Designing a minibinder against MraZ

The target is the transcriptional regulator MraZ from a Gemmatimonadota bacterium: MSGLLGRHEFQIDAKGRVSLPSAFRRVVSAEPMVLLQWQPTHLELFPCETWTDIQKNLLTHRRAKKDGGAYLRRITASAVEVEPDAHGRIRIPGWLREQAGLGDSVLFIGALDRIELWHPDRFEEQLRTGQEDDDDFAAQIFG

The starting design is a minibinder of 63 residues: SQELWSELKSAYGAGDVPRALELIEILTERVRAQEPESEEERRGANASLIFLEDLRRMVRRMQ

Predicted structure:
Amino acid sequence: MSGLLGRHEFQIDAKGRVSLPSAFRRVVSAEPMVLLQWQPTHLELFPCETWTDIQKNLLTHRRAKKDGGAYLRRITASAVEVEPDAHGRIRIPGWLREQAGLGDSVLFIGALDRIELWHPDRFEEQLRTGQEDDDDFAAQIFG
Amino acid sequence: SQELWSELKSAYGAGDVPRALELIEILTERVRAQEPESEEERRGANASLIFLEDLRRMVRRMQ
Repeated sequence: MSGLLGRHEFQIDAKGRVSLPSAFRRVVSAEPMVLLQWQPTHLELFPCETWTDIQKNLLTHRRAKKDGGAYLRRITASAVEVEPDAHGRIRIPGWLREQAGLGDSVLFIGALDRIELWHPDRFEEQLRTGQEDDDDFAAQIFG
Repeated sequence: SQELWSELKSAYGAGDVPRALELIEILTERVRAQEPESEEERRGANASLIFLEDLRRMVRRMQ
């Protein structure tokens, strides 16, 4: 799978559906994806291949810890399978939209192996608060 | 309700631990007070409670 890149903004309709950007649809398979929230700031949408790898890692860590089943259950309890409809739209359940603080639109961010879903204003705020760590990270990656 | 979730996001992003913990408690109480009528609503309420508990642990470690 090629890396997911770029940013795209779309409106959420009255039924909670939003278009998956065509640039991302051309990269991901037709298989169901997984939508979930790890942090309060945004949602993450995992293509099938990425989710398969995450599941393997979760199961490995579960076996390595005495209470591994508990944390796995907590992670997977909020996960929702999503499948684009015939028009290329995904449905965000109302409880998850509210929990993530999504309004009438969604900012989609390509994050290489996953897609992030943000409230547009919150994304701009997150970029500003994260700038002081960027120089150290860039040195590690680009050297 | 959506305002409370948005305020939690802002407090968390700003590193405002006392406010984030207060909002987590308020939201937990509101989710527990819900009377879900469908399977999707019940699953959502349970998922939100699990999310809030995990977030509480994360925020406490930020101190």

The site combines a target loop running from Gln37 to Thr41 with helical stretches around Arg74, Gln99 and Arg122, and the binder meets it with its first and third helices. Every structure and binding effect described here is inferred by computation rather than observed. Each round makes substitutions in the template, meaning the best design so far, and is judged against it.

Round 1. Under Ser10Gln + Asp54Gln, predicted binding is about the same. Position 10, in the first helix, goes from no steady contact to grazing the target's Arg122. In the third helix, Asp54 forms a salt bridge with the target's Arg74, whereas neutral Gln only brushes Trp38 and Ile75. The bridge appears dispensable in this pairing, and the template stays.

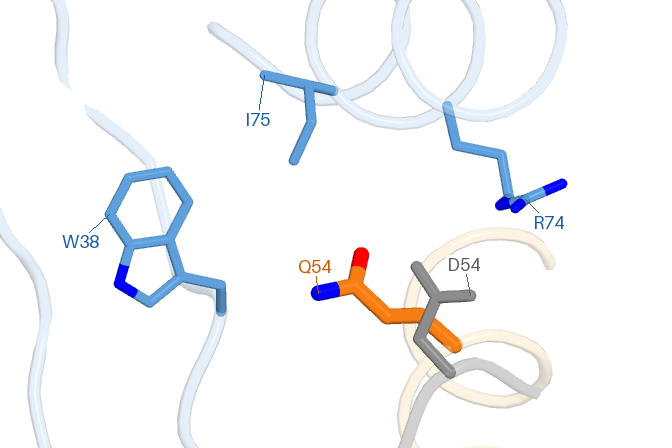
Asp54Gln beside target Trp38, Arg74 and Ile75, with the old side chain gray, the new one orange and target residues blue. Each close-up shows one of several predicted models, with close polar atoms joined by dashes; the text goes by what most predictions agree on, which may be fewer bonds.

Round 2. Carrying Ala47Lys + Asp54Phe, the binder is expected to attach far less firmly. Ala47, in the third helix, rests against the target's Trp95, where a long, charged Lys may not fit, and Phe54 cannot pair with Arg74 as Asp does. The variant has no reliable modelled position, so either could be responsible.

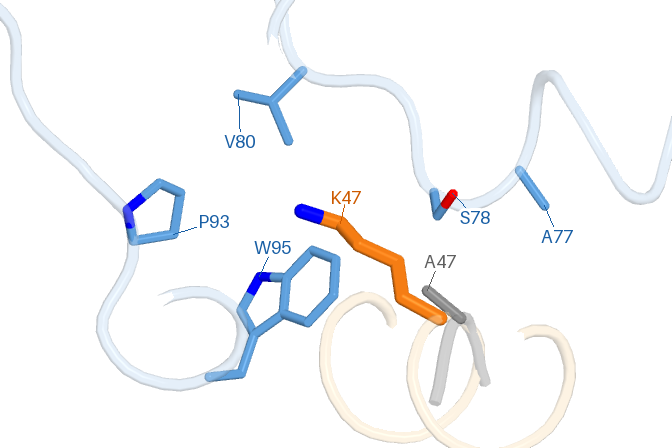
Ala47Lys laid onto the template's pose, near target Ala77, Ser78 and Trp95.

Round 3. Carrying Ser1Asp + Leu55Ile, the binder is essentially unchanged in predicted binding. At the binder's N-terminus, a hydrogen bond to the target's Glu98 gives way to two neighboring negative charges, while Ile55 lies against the target's Pro40 just as Leu does. A flexible terminus may absorb the mismatch. Neither substitution is kept.

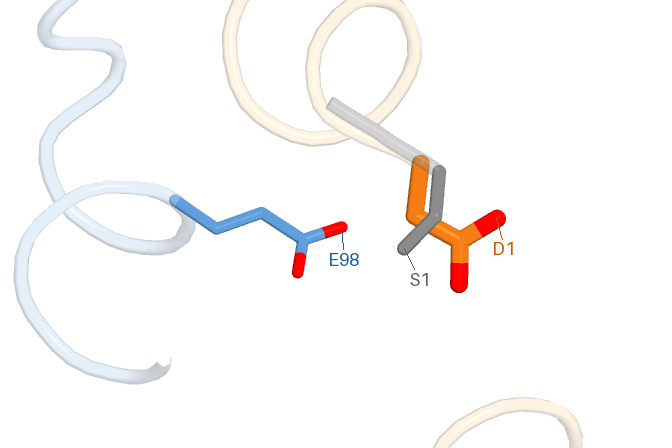
Ser1Asp beside target Glu98.

Round 4. Per the model, binding after Trp5Leu + Tyr12Asn moves sharply downward. In the template's first helix, Trp5 lies across the target's Glu98 and Gln99, and Tyr12 covers Pro40. The variant cannot be placed with confidence. Smaller side chains probably leave these surfaces uncovered, though the two losses cannot be separated.

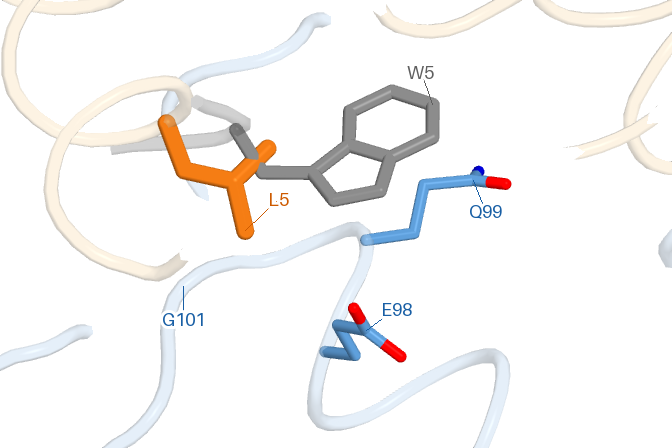
Trp5Leu laid onto the template's pose, near target Glu98, Gln99 and Gly101.

Round 5. With Glu40Arg + Phe51Leu, the binder is predicted to bind much more weakly, and its placement is uncertain. The binder's Glu40 forms a salt bridge with the target's Arg91, which an Arg would repel. Phe51, in the third helix, nestles among the target's Gln37, Gln39, Pro40 and Gln99, where Leu offers less surface. Both changes are plausible causes.

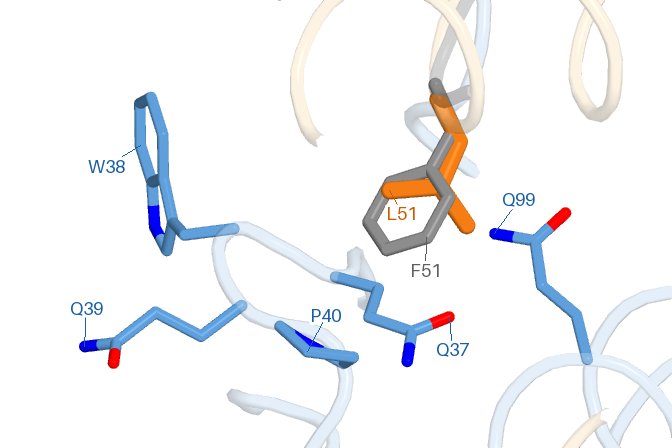
Phe51Leu laid onto the template's pose, near target Gln37, Gln39, Pro40 and Gln99.

Round 6. Under Lys9Arg + Phe51Leu, computed binding is worse. Lys9, in the first helix, touches the target's Pro40 and Thr41 and hydrogen bonds to the Ala100 backbone, but sits near the like charge of Arg122. Arg keeps that charge. No dependable pose emerges, and Leu51 now appears in two weakened variants, which casts suspicion on it without isolating it.

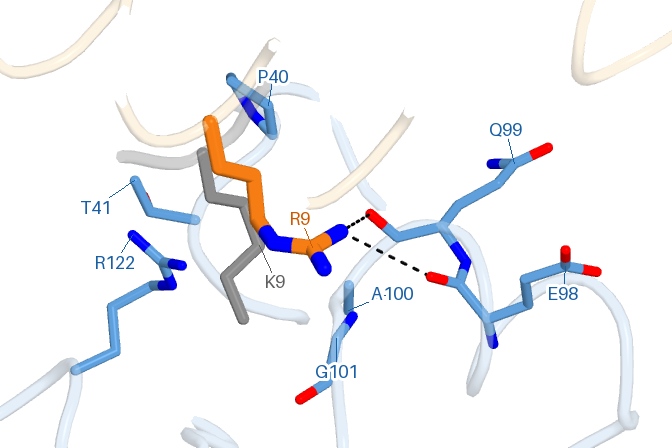
Lys9Arg near target Pro40, Thr41, Ala100 and Arg122.

Round 7. Carrying Tyr12Pro, the binder is expected to attach less firmly, with no clear docking position. The substitution removes the ring that covers the target's Pro40. Proline also lacks the backbone NH that a helix needs, so lost contact and a distorted first helix may both contribute.

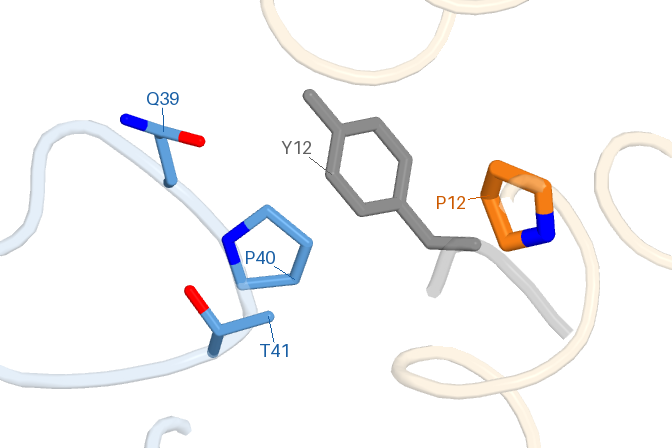
Tyr12Pro laid onto the template's pose, near target Gln39, Pro40 and Thr41.

Round 8. Carrying Phe51Trp, the binder is improved in predicted binding. Like Phe, Trp fits against the target's Gln37, Pro40 and Gln99, but it adds a hydrogen bond to the Gln37 backbone. The binder's Tyr12 also gains one to Gln39. A broad ring with an NH donor seems well suited to a site edged by exposed backbone. This variant becomes the template.

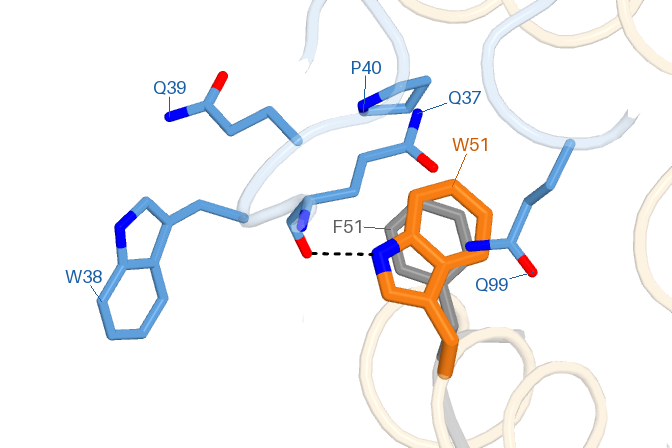
Phe51Trp among target Gln37, Trp38, Gln39, Pro40 and Gln99.

Round 9. Per the model, binding after Lys9Asp + Trp51Gln drops steeply, and the pose becomes unreliable. Asp9 might complement the target's Arg122, but it cannot reproduce Lys's hydrogen bond to the Ala100 backbone. Gln51 can donate a hydrogen bond, yet has no ring to set against Pro40. The lost ring is a likely cause, although Asp9 may contribute.

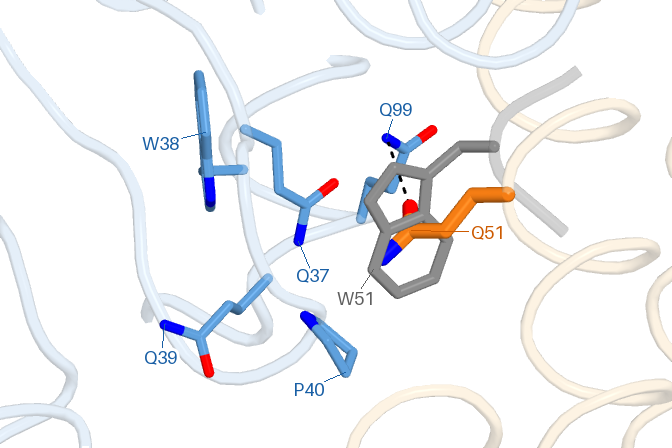
Trp51Gln among target Gln37, Pro40 and Gln99.

Round 10. With Asp54Asn + Leu55Phe, the binder is predicted to bind more weakly. In this template Asp54 leans on the target's Arg74 and Leu55 on Pro40. Asn removes a charge and Phe adds bulk that may crowd the loop, but without a trustworthy pose neither explanation can be confirmed.

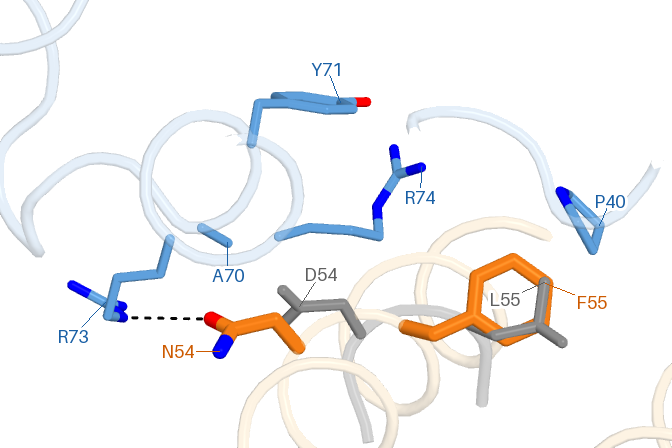
Asp54Asn + Leu55Phe near target Pro40, Arg73 and Arg74.

Round 11. Under Asp54Thr, predicted binding is worse, and the binder's position is again unresolved. Thr removes an acid beside the target's Arg74, and its branched side chain is less comfortable in a helix. Charge may not be the whole explanation, since neutral Gln is tolerated here in round 1.

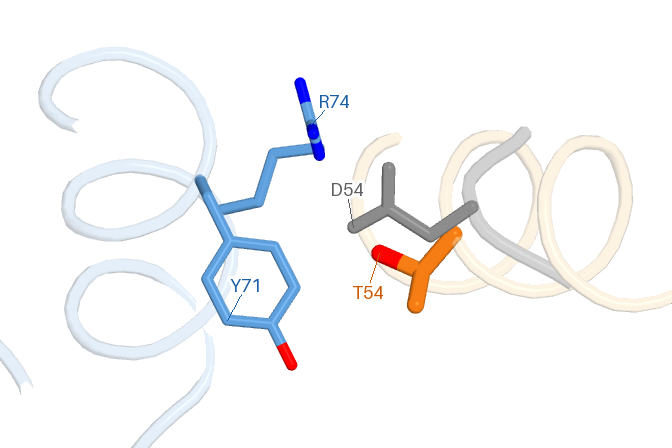
Asp54Thr near target Tyr71 and Arg74.

Round 12. Carrying Ser6Arg + Lys9Ala, the binder is expected to attach far more firmly. Ser6 merely skims the target's Arg122, whereas Arg6 reaches Gly101 and His119 and hydrogen bonds to the Gly101 backbone. Ala9 gives up the bond to Ala100 but stays against Pro40 and Thr41, and its own backbone now hydrogen bonds to Arg122. The binder's Leu8 also meets Pro40, and Ser10 bonds to Glu125, though Tyr12 loses its bond to Gln39.

Removing the Lys charge beside Arg122 may let the first helix settle closer while Arg6 secures it. The credit belongs to the pair, and both enter the template.

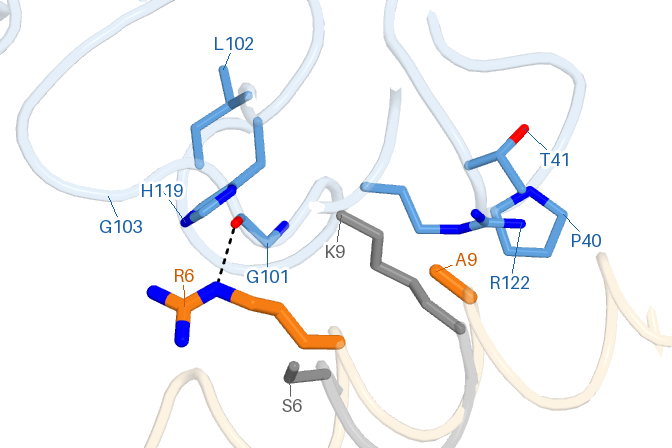
Ser6Arg + Lys9Ala near target Pro40, Thr41, Gly101, His119 and Arg122.

Round 13. Carrying Asp54Thr, the binder is impaired in predicted binding relative to the new template. Here Asp54 forms a salt bridge with the target's Arg73 and backbone-mediated hydrogen bonds with Arg74. Thr keeps only simple contact with Arg74, whose positive charge now has the binder's Arg57 nearby. The bond from Ala9 to Arg122 also disappears. Uncompensated charge on this face is a plausible part of the cost.

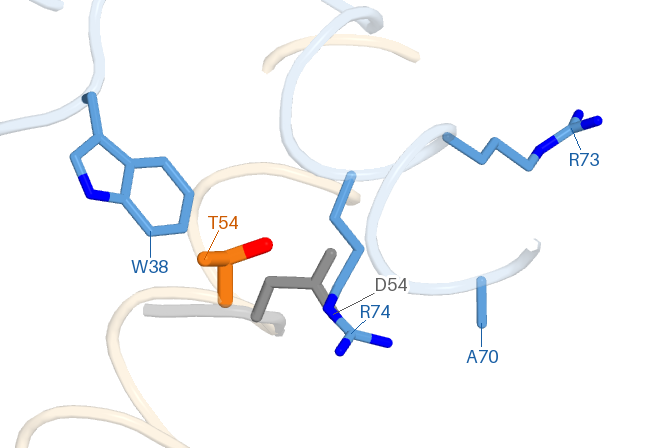
Asp54Thr near target Trp38, Ala70, Arg73 and Arg74.

Round 14. Per the model, binding after Arg6His moves downward. His still touches the target's His119 and also meets Arg122, but it loses the contact and backbone hydrogen bond with Gly101. A new bond from the binder's Ser10 to Arg122 does not make up the difference. Arg's reach probably matters, and it stays.

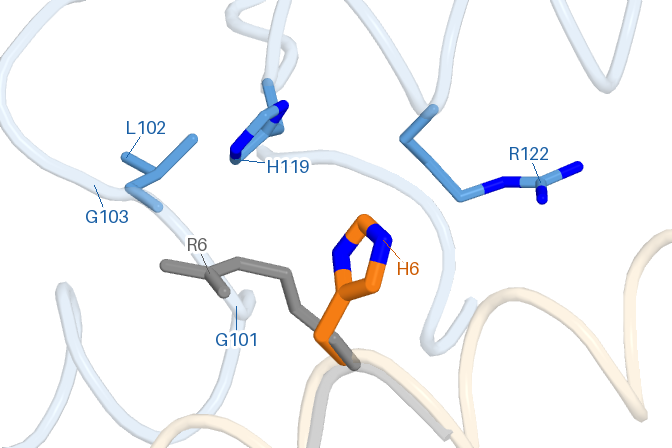
Arg6His near target Gly101, His119 and Arg122.

Round 15. With Asp54Thr + Met58Glu, the binder is predicted to bind more strongly. Met58, one turn beyond position 54, simply lies against the target's Arg74, whereas Glu58 forms a salt bridge with it. Thr54 now tucks against Ala70, Tyr71 and Arg74 and hydrogen bonds to Arg74, while the binder's Trp51 adds a bond to the Trp38 backbone.

Thr54 alone lowers predicted binding on this same template, so Glu58 makes the difference, apparently by supplying the acid from a new position. Whether it would help without Thr54 is untested. Both are carried forward.

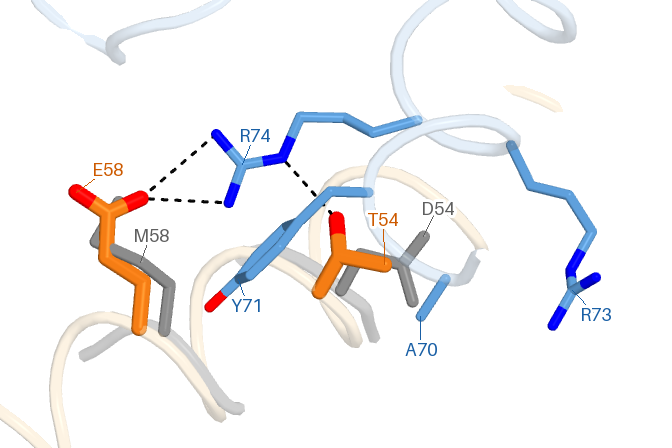
Asp54Thr + Met58Glu near target Ala70, Tyr71, Arg73 and Arg74.

Round 16. Under Ser10Gly, computed binding is about the same. Ser's hydrogen bond to the target's Glu125 is lost, and Gly only grazes Arg122. That bond seems to contribute little, perhaps because water competes for the same groups. The template keeps Ser.

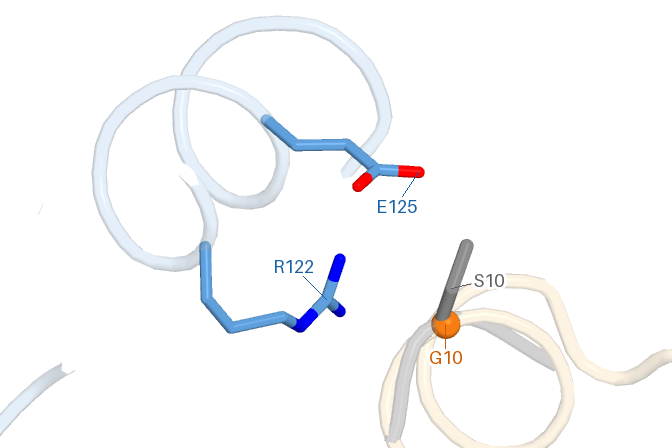
Ser10Gly near target Arg122 and Glu125.

The best design overall comes from round 15. It carries Ser6Arg + Lys9Ala + Phe51Trp + Asp54Thr + Met58Glu and is predicted to bind far better than the starting design, with a confidently modelled interface.

Its sequence is: SQELWRELASAYGAGDVPRALELIEILTERVRAQEPESEEERRGANASLIWLETLRREVRRMQ

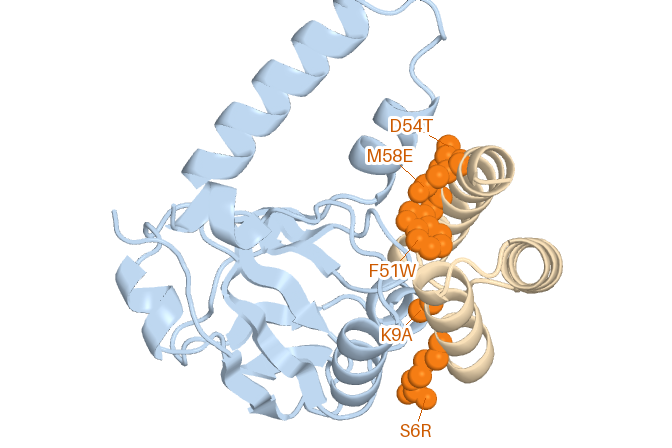
The whole final complex, with the target pale blue, the binder pale orange and the side chains that differ from the start as orange spheres.

Against this target, the predictions favor aromatic cover for the loop around Pro40, from Tyr at binder position 12 and from Trp at 51, which also hydrogen bonds to the loop's backbone. In the first helix they favor a long donor, Arg, at 6 to reach the target's Gly101, together with a small, uncharged Ala at 9 beside Arg122. In the third helix they favor an acid facing the target's Arg73 and Arg74, with Glu58 alongside Thr54 the best arrangement tried. The binder's Trp5, Glu40 and Ala47 look worth keeping, although each is changed only as part of a pair, while positions 1 and 10 appear tolerant.

The predictions disfavor proline at 12, His in place of Arg6, and Thr54 without Glu58. On the less direct evidence of paired substitutions, they also argue against shrinking the rings at 5 and 51, adding bulk at 47 or 55, and placing positive charge opposite the target's Arg91 or Arg122.